Target, the bacterial putative pre-16S rRNA nuclease: MKYLGVDFGMKRAGLAVSQGQLATPWKTVEGKGWLDLAEKISQIVSEENFEKIVVGLPEGQMGKKVQKFINLLLKKSLDVVSADETLTSKGAFKLMITTGKGKEKRKSDDAVAAALILQNYLDELTG

Starting minibinder: SIPAKIREIERIIDAIPDPRFREKMRREFQQFVAEVYNYVASQGGSADAKSFALAKLERQEGRLLRRIKRNEERLRQ

Backbone model:
Amino acid sequence: MKYLGVDFGMKRAGLAVSQGQLATPWKTVEGKGWLDLAEKISQIVSEENFEKIVVGLPEGQMGKKVQKFINLLLKKSLDVVSADETLTSKGAFKLMITTGKGKEKRKSDDAVAAALILQNYLDELTG
Amino acid sequence: SIPAKIREIERIIDAIPDPRFREKMRREFQQFVAEVYNYVASQGGSADAKSFALAKLERQEGRLLRRIKRNEERLRQ
């Protein structure tokens, strides 16, 4: 099964991919706003034939926006699930983001965060 | 190294007494290894990709050991 992992933000999303066992960072997508970003991700899902989309769901106000993104994808009949973020996933992400600065590093960090989200989901499927 | 870590994990799988569980773990790990090599190749064999892959293999080993222990406890009951 071909999976897409998404770390959705206001104007930027990190993307990760898997064929079922290993999640790897892929790229970052930028949009003019969350709706434009959601449409771009929907196009990528269609073009790359992703079969399941895993979206990280943080708590608080950002979680409300992520839920709107998820609902939009569900309305397009995409197979979308949310994955709760954990301190273990955040801890590893935080350690990785301390090693660089600049625009290209922030894009790399977004894709790595998406891979952490997707990997945790895949691991939970097998126990 | 990536090949050395893979061999270590394969030895752990080979030592699993329950043949059905052993074969399930072997199939899952073989797919995981294929995905590791695909990723490293996609990144041109870079040091960063190899470091990422090795960390994921170490994580996978830890998960495997916990699953083996859980399966052994289940069989004792």

Every structure and outcome here is a computed prediction, with no binding measurement behind it.

## Round 1: R63K

The binder's Arg63, on helix 3, packs against the target's Asp123, forms a salt bridge with it, and hydrogen-bonds to its backbone and to target Thr126. What does R63K do?

The replacement is predicted to be deleterious, so the starting sequence remains the working design. Lys63 keeps the salt bridge and the bond to Thr126 but loses the bond to the Asp123 backbone. Arginine's broad guanidinium group probably serves more partners at once than lysine's single amino group can.

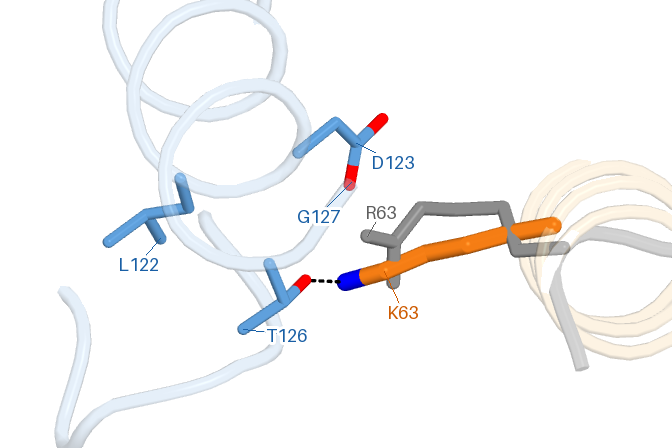
R63K beside target Asp123 and Thr126, with the old side chain in gray, the new one in orange and target residues in blue. In every panel, a dashed line is a polar contact in that particular model; the text follows the consensus of the predictions, so the two can differ.

## Round 2: E28N

Glu28, on binder helix 2, only grazes target Gln21 and Thr126. How does the shorter, uncharged side chain of E28N fare?

It is predicted to be deleterious and is dropped. Asn28 grazes only Gln21, and binder Arg67 stops packing against Thr126. These small contact changes do not clearly explain the result.

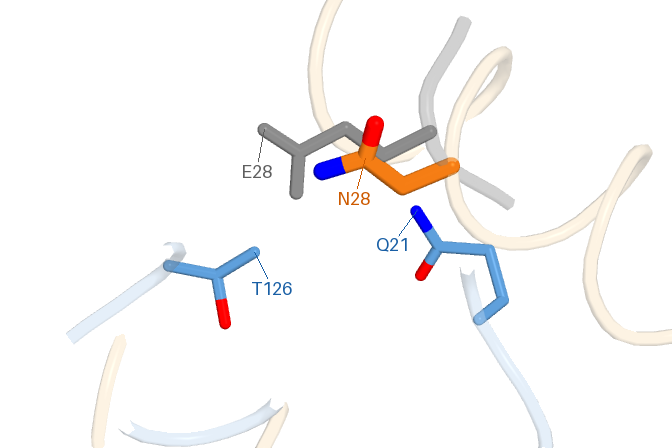
E28N with target Gln21 and Thr126.

## Round 3: V36L

Binder Val36, on helix 2, rests against Leu22 in a target loop. What follows when V36L adds a carbon to it?

The change is predicted to be beneficial, and Leu36 enters the working design. It still packs against Leu22, while binder Glu28 now settles against target Gln21. The longer side chain plausibly makes a snugger hydrophobic fit with the same partner.

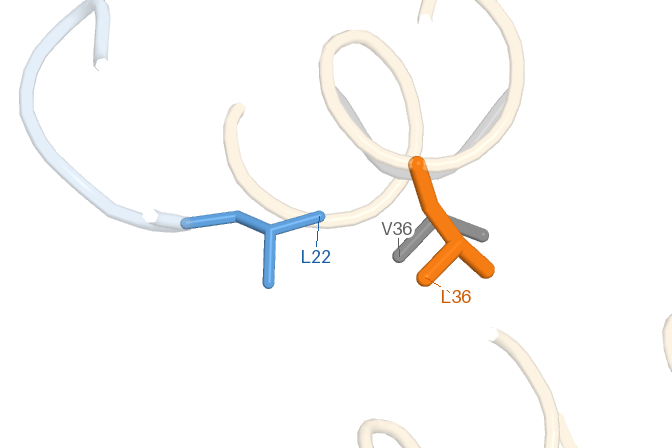
V36L next to target Leu22.

## Round 4: E28N/E35N

Binder Glu28 now touches target Gln21. Glu35, on the same helix, hydrogen-bonds to target Ser18 and to the backbone of Gln19, Gln21 and Leu22, and also packs against those loop residues. What is the effect of E28N/E35N?

The pair is predicted to be strongly deleterious and is discarded. The variant cannot be placed reliably on the target, so its contacts are unknown. Asparagine may lack the reach and charge to hold the loop from position 35, although E28N was already unfavorable alone.

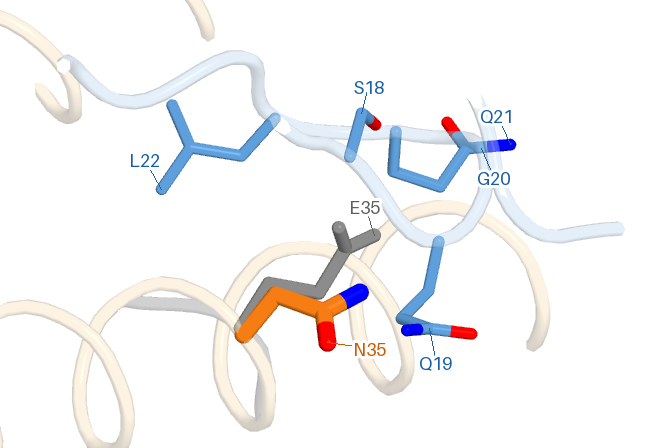
E35N near the target stretch from Ser18 to Leu22, with the variant overlaid on the earlier design's pose.

## Round 5: F52Y/K56M

On binder helix 3, Phe52 lies against target Thr24 and Pro25, and Lys56 touches target Leu22. How does the design respond to F52Y/K56M?

Together they are predicted to be beneficial, and both join Leu36 in the working design. Tyr52 keeps the ring's contacts, adds a hydrogen bond to the backbone of target Ala23 and reaches target Leu95. Met56 packs against target Leu22, Leu95, Leu116 and Gln119. A flexible, uncharged chain likely suits this leucine-rich patch better than lysine, but the gain cannot be assigned to either replacement alone.

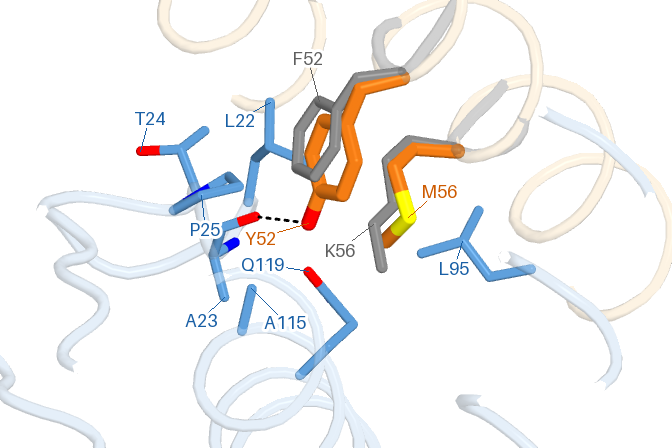
F52Y/K56M among target Leu22, Ala23, Thr24, Pro25, Leu95 and Gln119, with the preceding binder overlaid on the variant's pose.

## Round 6: F32Y/S51R

Binder Phe32, on helix 2, sits against target Gln21 and Leu22, while Ser51 on helix 3 has no lasting contact with the target. What comes of F32Y/S51R?

The result is predicted to be neutral, and neither is kept. Tyr32 has the same partners as before, and Arg51 hydrogen-bonds to the backbone of target Ile97. Binder Tyr52 trades target Leu95 for Phe93 and Ile97, while binder Glu35 lets go of target Gln19. The gains and losses may cancel.

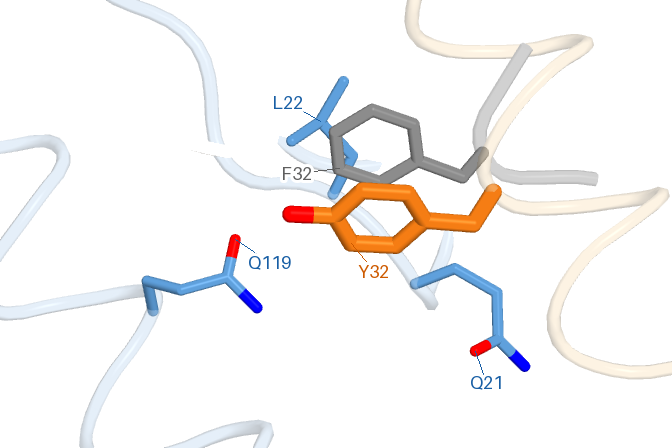
F32Y with target Gln21, Leu22 and Gln119.

## Round 7: I9V/S51R

Neither Ile9, on binder helix 1, nor Ser51 touches the target consistently. What does I9V/S51R change?

This combination is predicted to be neutral, leaving the working design as it is. Val9 stays out of the interface, and Arg51 only skims target Met96, Ile97 and Thr99. Its hydrogen bond from the previous round does not recur, which suggests that it is not a dependable anchor.

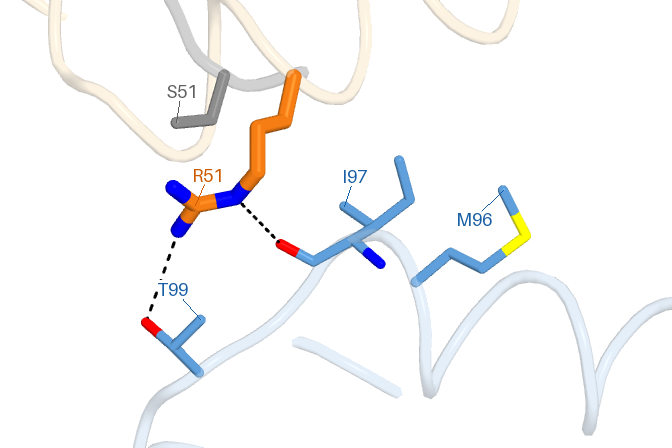
S51R near target Met96, Ile97 and Thr99.

## Round 8: Q30E/R66K

The binder's Gln30, on helix 2, and Arg66, on helix 3, both lack a regular target partner. How does Q30E/R66K turn out?

It is predicted to be neutral and is not adopted. Neither new side chain engages the target, which probably explains why the added negative charge and the exchange of basic residues are tolerated.

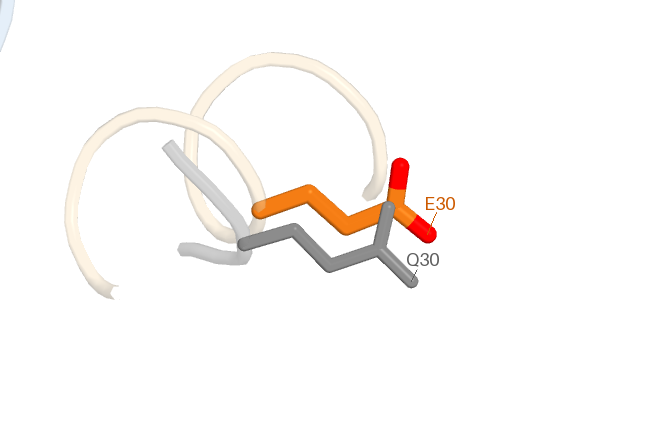
Q30E on the binder, with no target residue near enough to be drawn.

## Round 9: A55F

Binder Ala55, on helix 3, just brushes target Leu95. What happens when A55F puts an aromatic ring there?

The larger residue is predicted to be neutral, so alanine stays. Phe55 does pack against target Gly91 and Leu95, and the contacts do not reveal why this brings no gain.

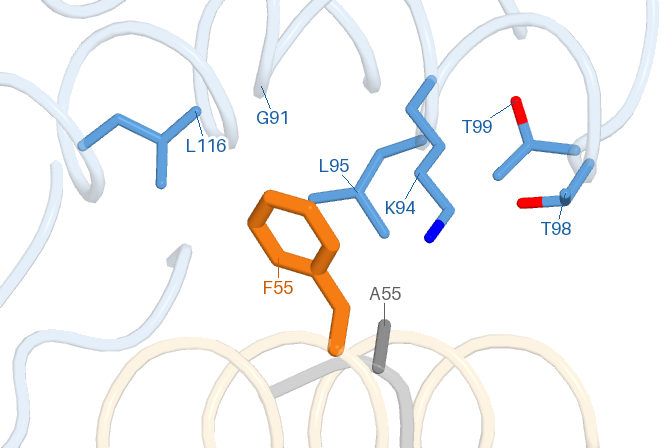
A55F with nearby target residues, including Gly91, Lys94 and Leu95.

## Round 10: F32Y/A55F

Binder Phe32 contacts target Gln21 and Leu22, and binder Ala55 lies at the edge of target Leu95. What do the replacements F32Y/A55F do together?

They are predicted to be neutral and are set aside. Tyr32 keeps the same partners, but Phe55 now meets target Phe93 and Met96. Binder Tyr52 gains target Phe93 and loses Leu95. The change in Phe55's partners between rounds suggests that its ring has no well-defined pocket.

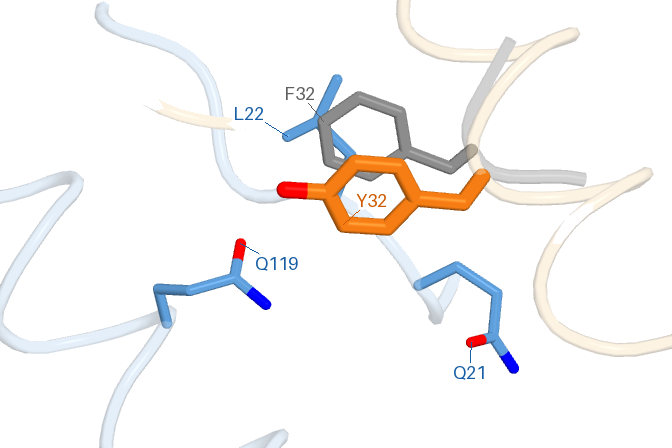
F32Y beside target Gln21, Leu22 and Gln119.

## Round 11: Y39L/A47Q

Tyr39, on binder helix 2, packs against Thr24 and Pro25 in a target strand, whereas Ala47 on binder helix 3 makes no stable contact. Where does Y39L/A47Q lead?

The variant is predicted to be deleterious and is rejected. Leu39 touches target Leu22 and Thr24 but misses Pro25, and binder Glu35 loses target Gln19. Gln47 finds no partner. Losing the aromatic ring against proline is a likely cause, though neither replacement is tested alone.

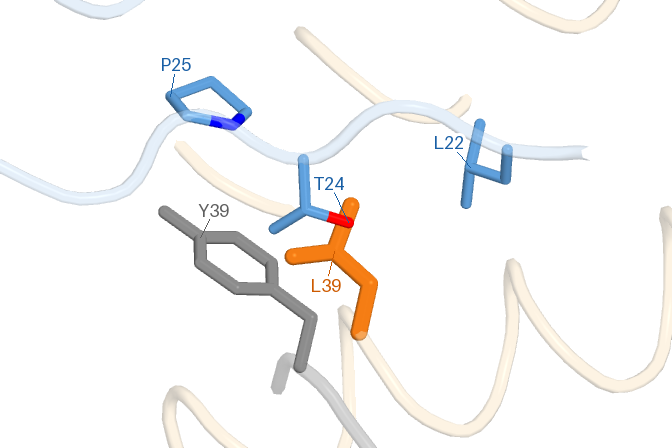
Y39L with target Leu22, Thr24 and Pro25.

## Round 12: E28R/E35G

Binder Glu28 leans on target Gln21. Binder Glu35 bonds to the backbone of target Gln19 and Gln21 and packs against both, as well as Leu22. What is the outcome of E28R/E35G?

It is predicted to be strongly deleterious, and both glutamates stay. Arg28 only grazes target Gln21 and Thr126, Gly35 hardly reaches Leu22, and binder Phe32 loses Gln21. Glycine has no side chain to bond with the loop and tends to destabilize helices, so it may account for much of the loss. The charge reversal at position 28 could also contribute.

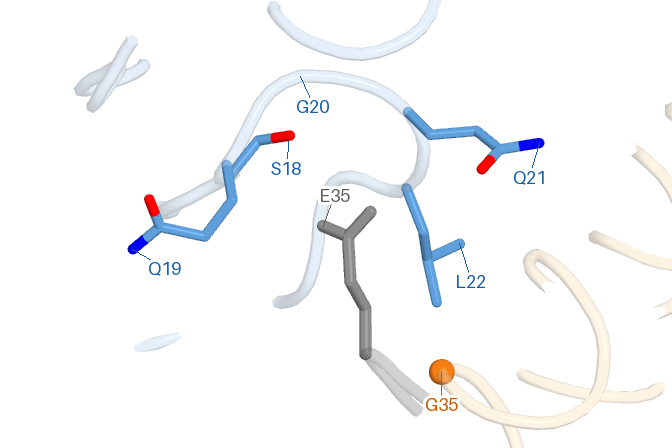
E35G alongside the target stretch from Ser18 to Leu22.

## Round 13: E28S/M56L

Binder Glu28 touches target Gln21, and binder Met56 spans target Leu22, Leu95, Leu116 and Gln119. How does E28S/M56L compare?

This pair is predicted to be strongly deleterious and is not carried forward. Ser28 forms hydrogen bonds with Gln21, but Leu56 retains only Leu22 and Gln119, and binder Glu35 loses target Gln19. Although leucine is hydrophobic too, its shorter, branched shape may be unable to reach Leu95 and Leu116. The share due to E28S is unknown.

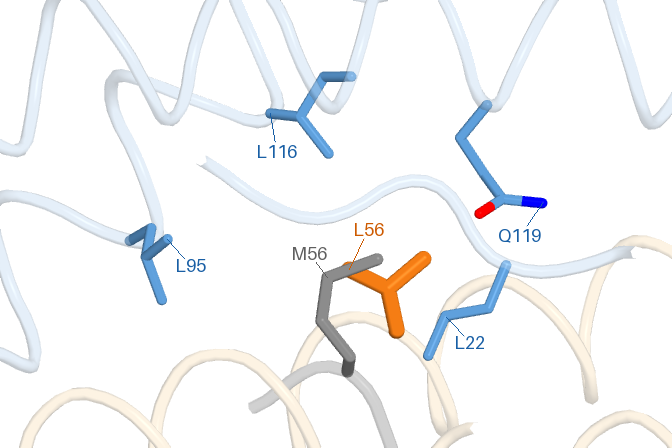
M56L among target Leu22, Leu95, Leu116 and Gln119.

## Round 14: M56L/R70L

Binder Met56 sits in that same leucine-rich patch, and Arg70, farther along helix 3, hydrogen-bonds to the backbone of the target's terminal Gly127. What does M56L/R70L bring?

The effect is predicted to be strongly deleterious, so the working design stands. Leu56 again misses target Leu95 and Leu116, and Leu70 gives up the bond to Gly127. Two large losses sharing M56L point toward that replacement, although each includes a second change at the interface.

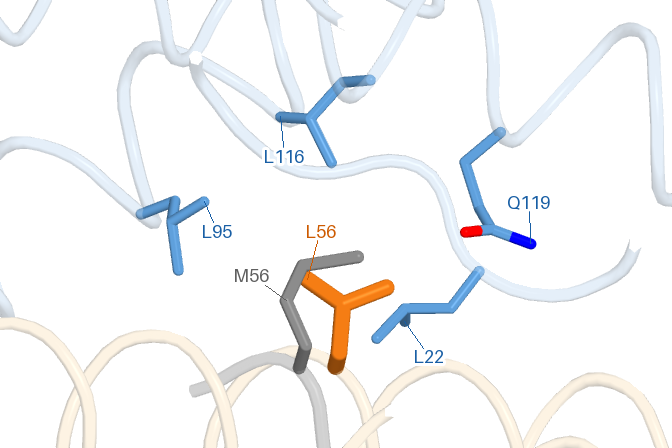
M56L with target Leu22, Leu95, Leu116 and Gln119.

## Round 15: Q31R

Gln31, on binder helix 2, packs against target Gln21. What happens with the longer, positively charged side chain of Q31R?

The replacement is predicted to be neutral, and glutamine is retained. Arg31 also packs against Gln21, while binder Tyr52 exchanges target Leu95 for Phe93 and Ile97. Either long polar side chain seems able to supply the contact at position 31.

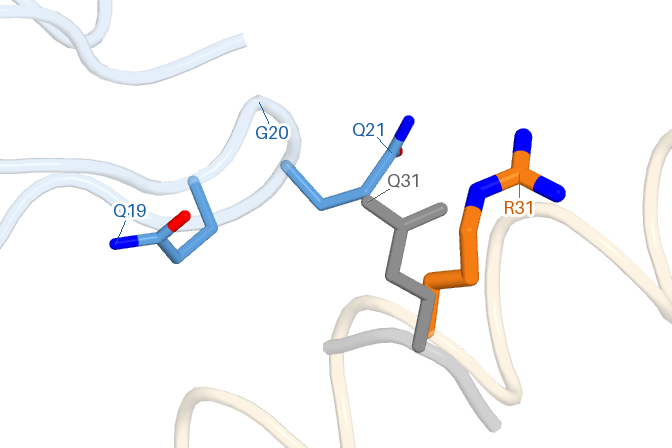
Q31R near target Gln19, Gly20 and Gln21.

## Round 16: F32D/E35S

Binder Phe32 covers target Gln21 and Leu22, and binder Glu35 hydrogen-bonds to the backbone of the same loop. How does F32D/E35S fare?

The double replacement is predicted to be strongly deleterious and is dropped. The binder shifts on the target. Asp32 hydrogen-bonds to Gln21 and both new residues touch Leu22, but Ser35 makes none of the backbone bonds. Removing the ring and the long carboxylate side chain together probably loosens the hold on this loop.

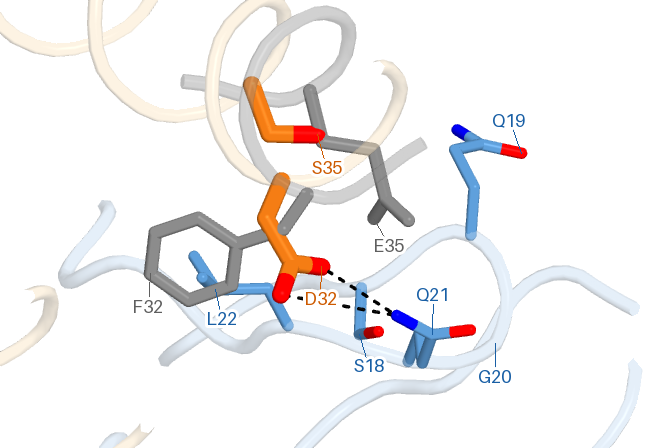
F32D/E35S beside the target stretch from Ser18 to Leu22.

## Round 17: R20E

Arg20, on binder helix 2, has no persistent contact with the target. What does reversing its charge with R20E do?

The reversal is predicted to be neutral and is not kept. Glu20 also stays clear of the target, so the charge here appears to matter little.

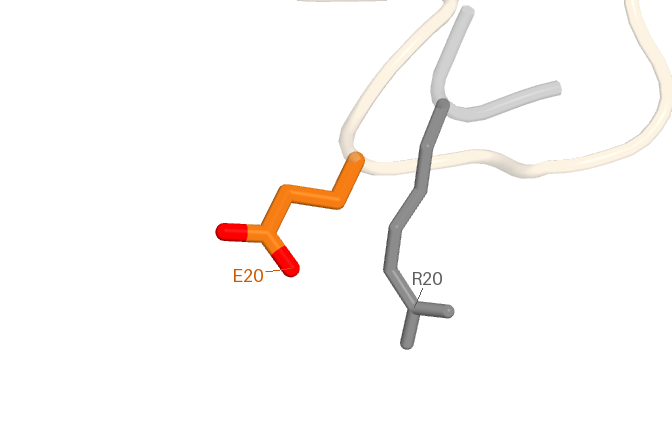
R20E on the binder, with no target residue close enough to show.

## What this target wants from a binder

The best design overall carries V36L/F52Y/K56M: SIPAKIREIERIIDAIPDPRFREKMRREFQQFVAELYNYVASQGGSADAKSYALAMLERQEGRLLRRIKRNEERLRQ

Together these replacements are predicted to be strongly beneficial relative to the start, and the interface is modelled with confidence.

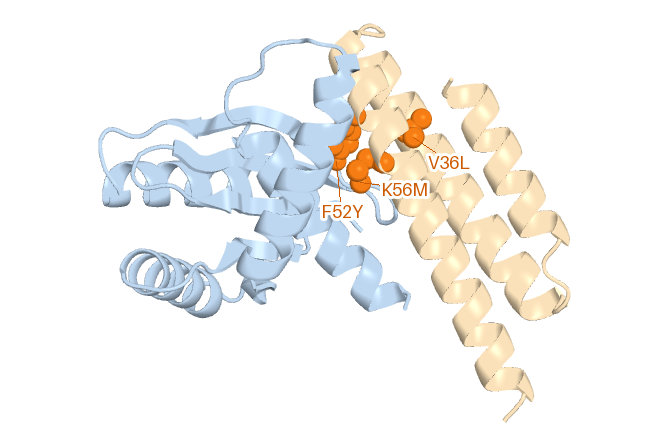
The whole final complex, with the target in pale blue, the binder in pale orange and the side chains that differ from the start as orange spheres.

The predictions favor a binder whose helix 2 holds the target loop from Gln19 to Leu22. Binder Glu35 supplies hydrogen bonds to the loop's backbone, while an aromatic ring at position 32 and leucine at 36 cover target Leu22. Beside target Gln21, glutamate is favored at binder position 28, and either glutamine or arginine serves at 31.

Against target Thr24 and Pro25, the predictions favor aromatic rings at binder positions 39 and 52, with Tyr52 also bonding to the backbone of target Ala23. At binder position 56 they favor long, flexible methionine, which reaches from target Leu22 to Leu95 and Leu116. Farther along helix 3, binder Arg59, Arg63, Arg67 and Arg70 make polar contacts with the target's C-terminal end, from Asn120 to Gly127. Only position 63 among these is tested alone, and there arginine is preferred to lysine.

The predictions argue against shortening Glu35, placing leucine at 56 or removing the rings at 32 and 39, though this evidence comes from paired replacements. They show no gain from extra bulk at binder positions 51 and 55, or from the changes away from the interface at 9, 20, 30 and 66.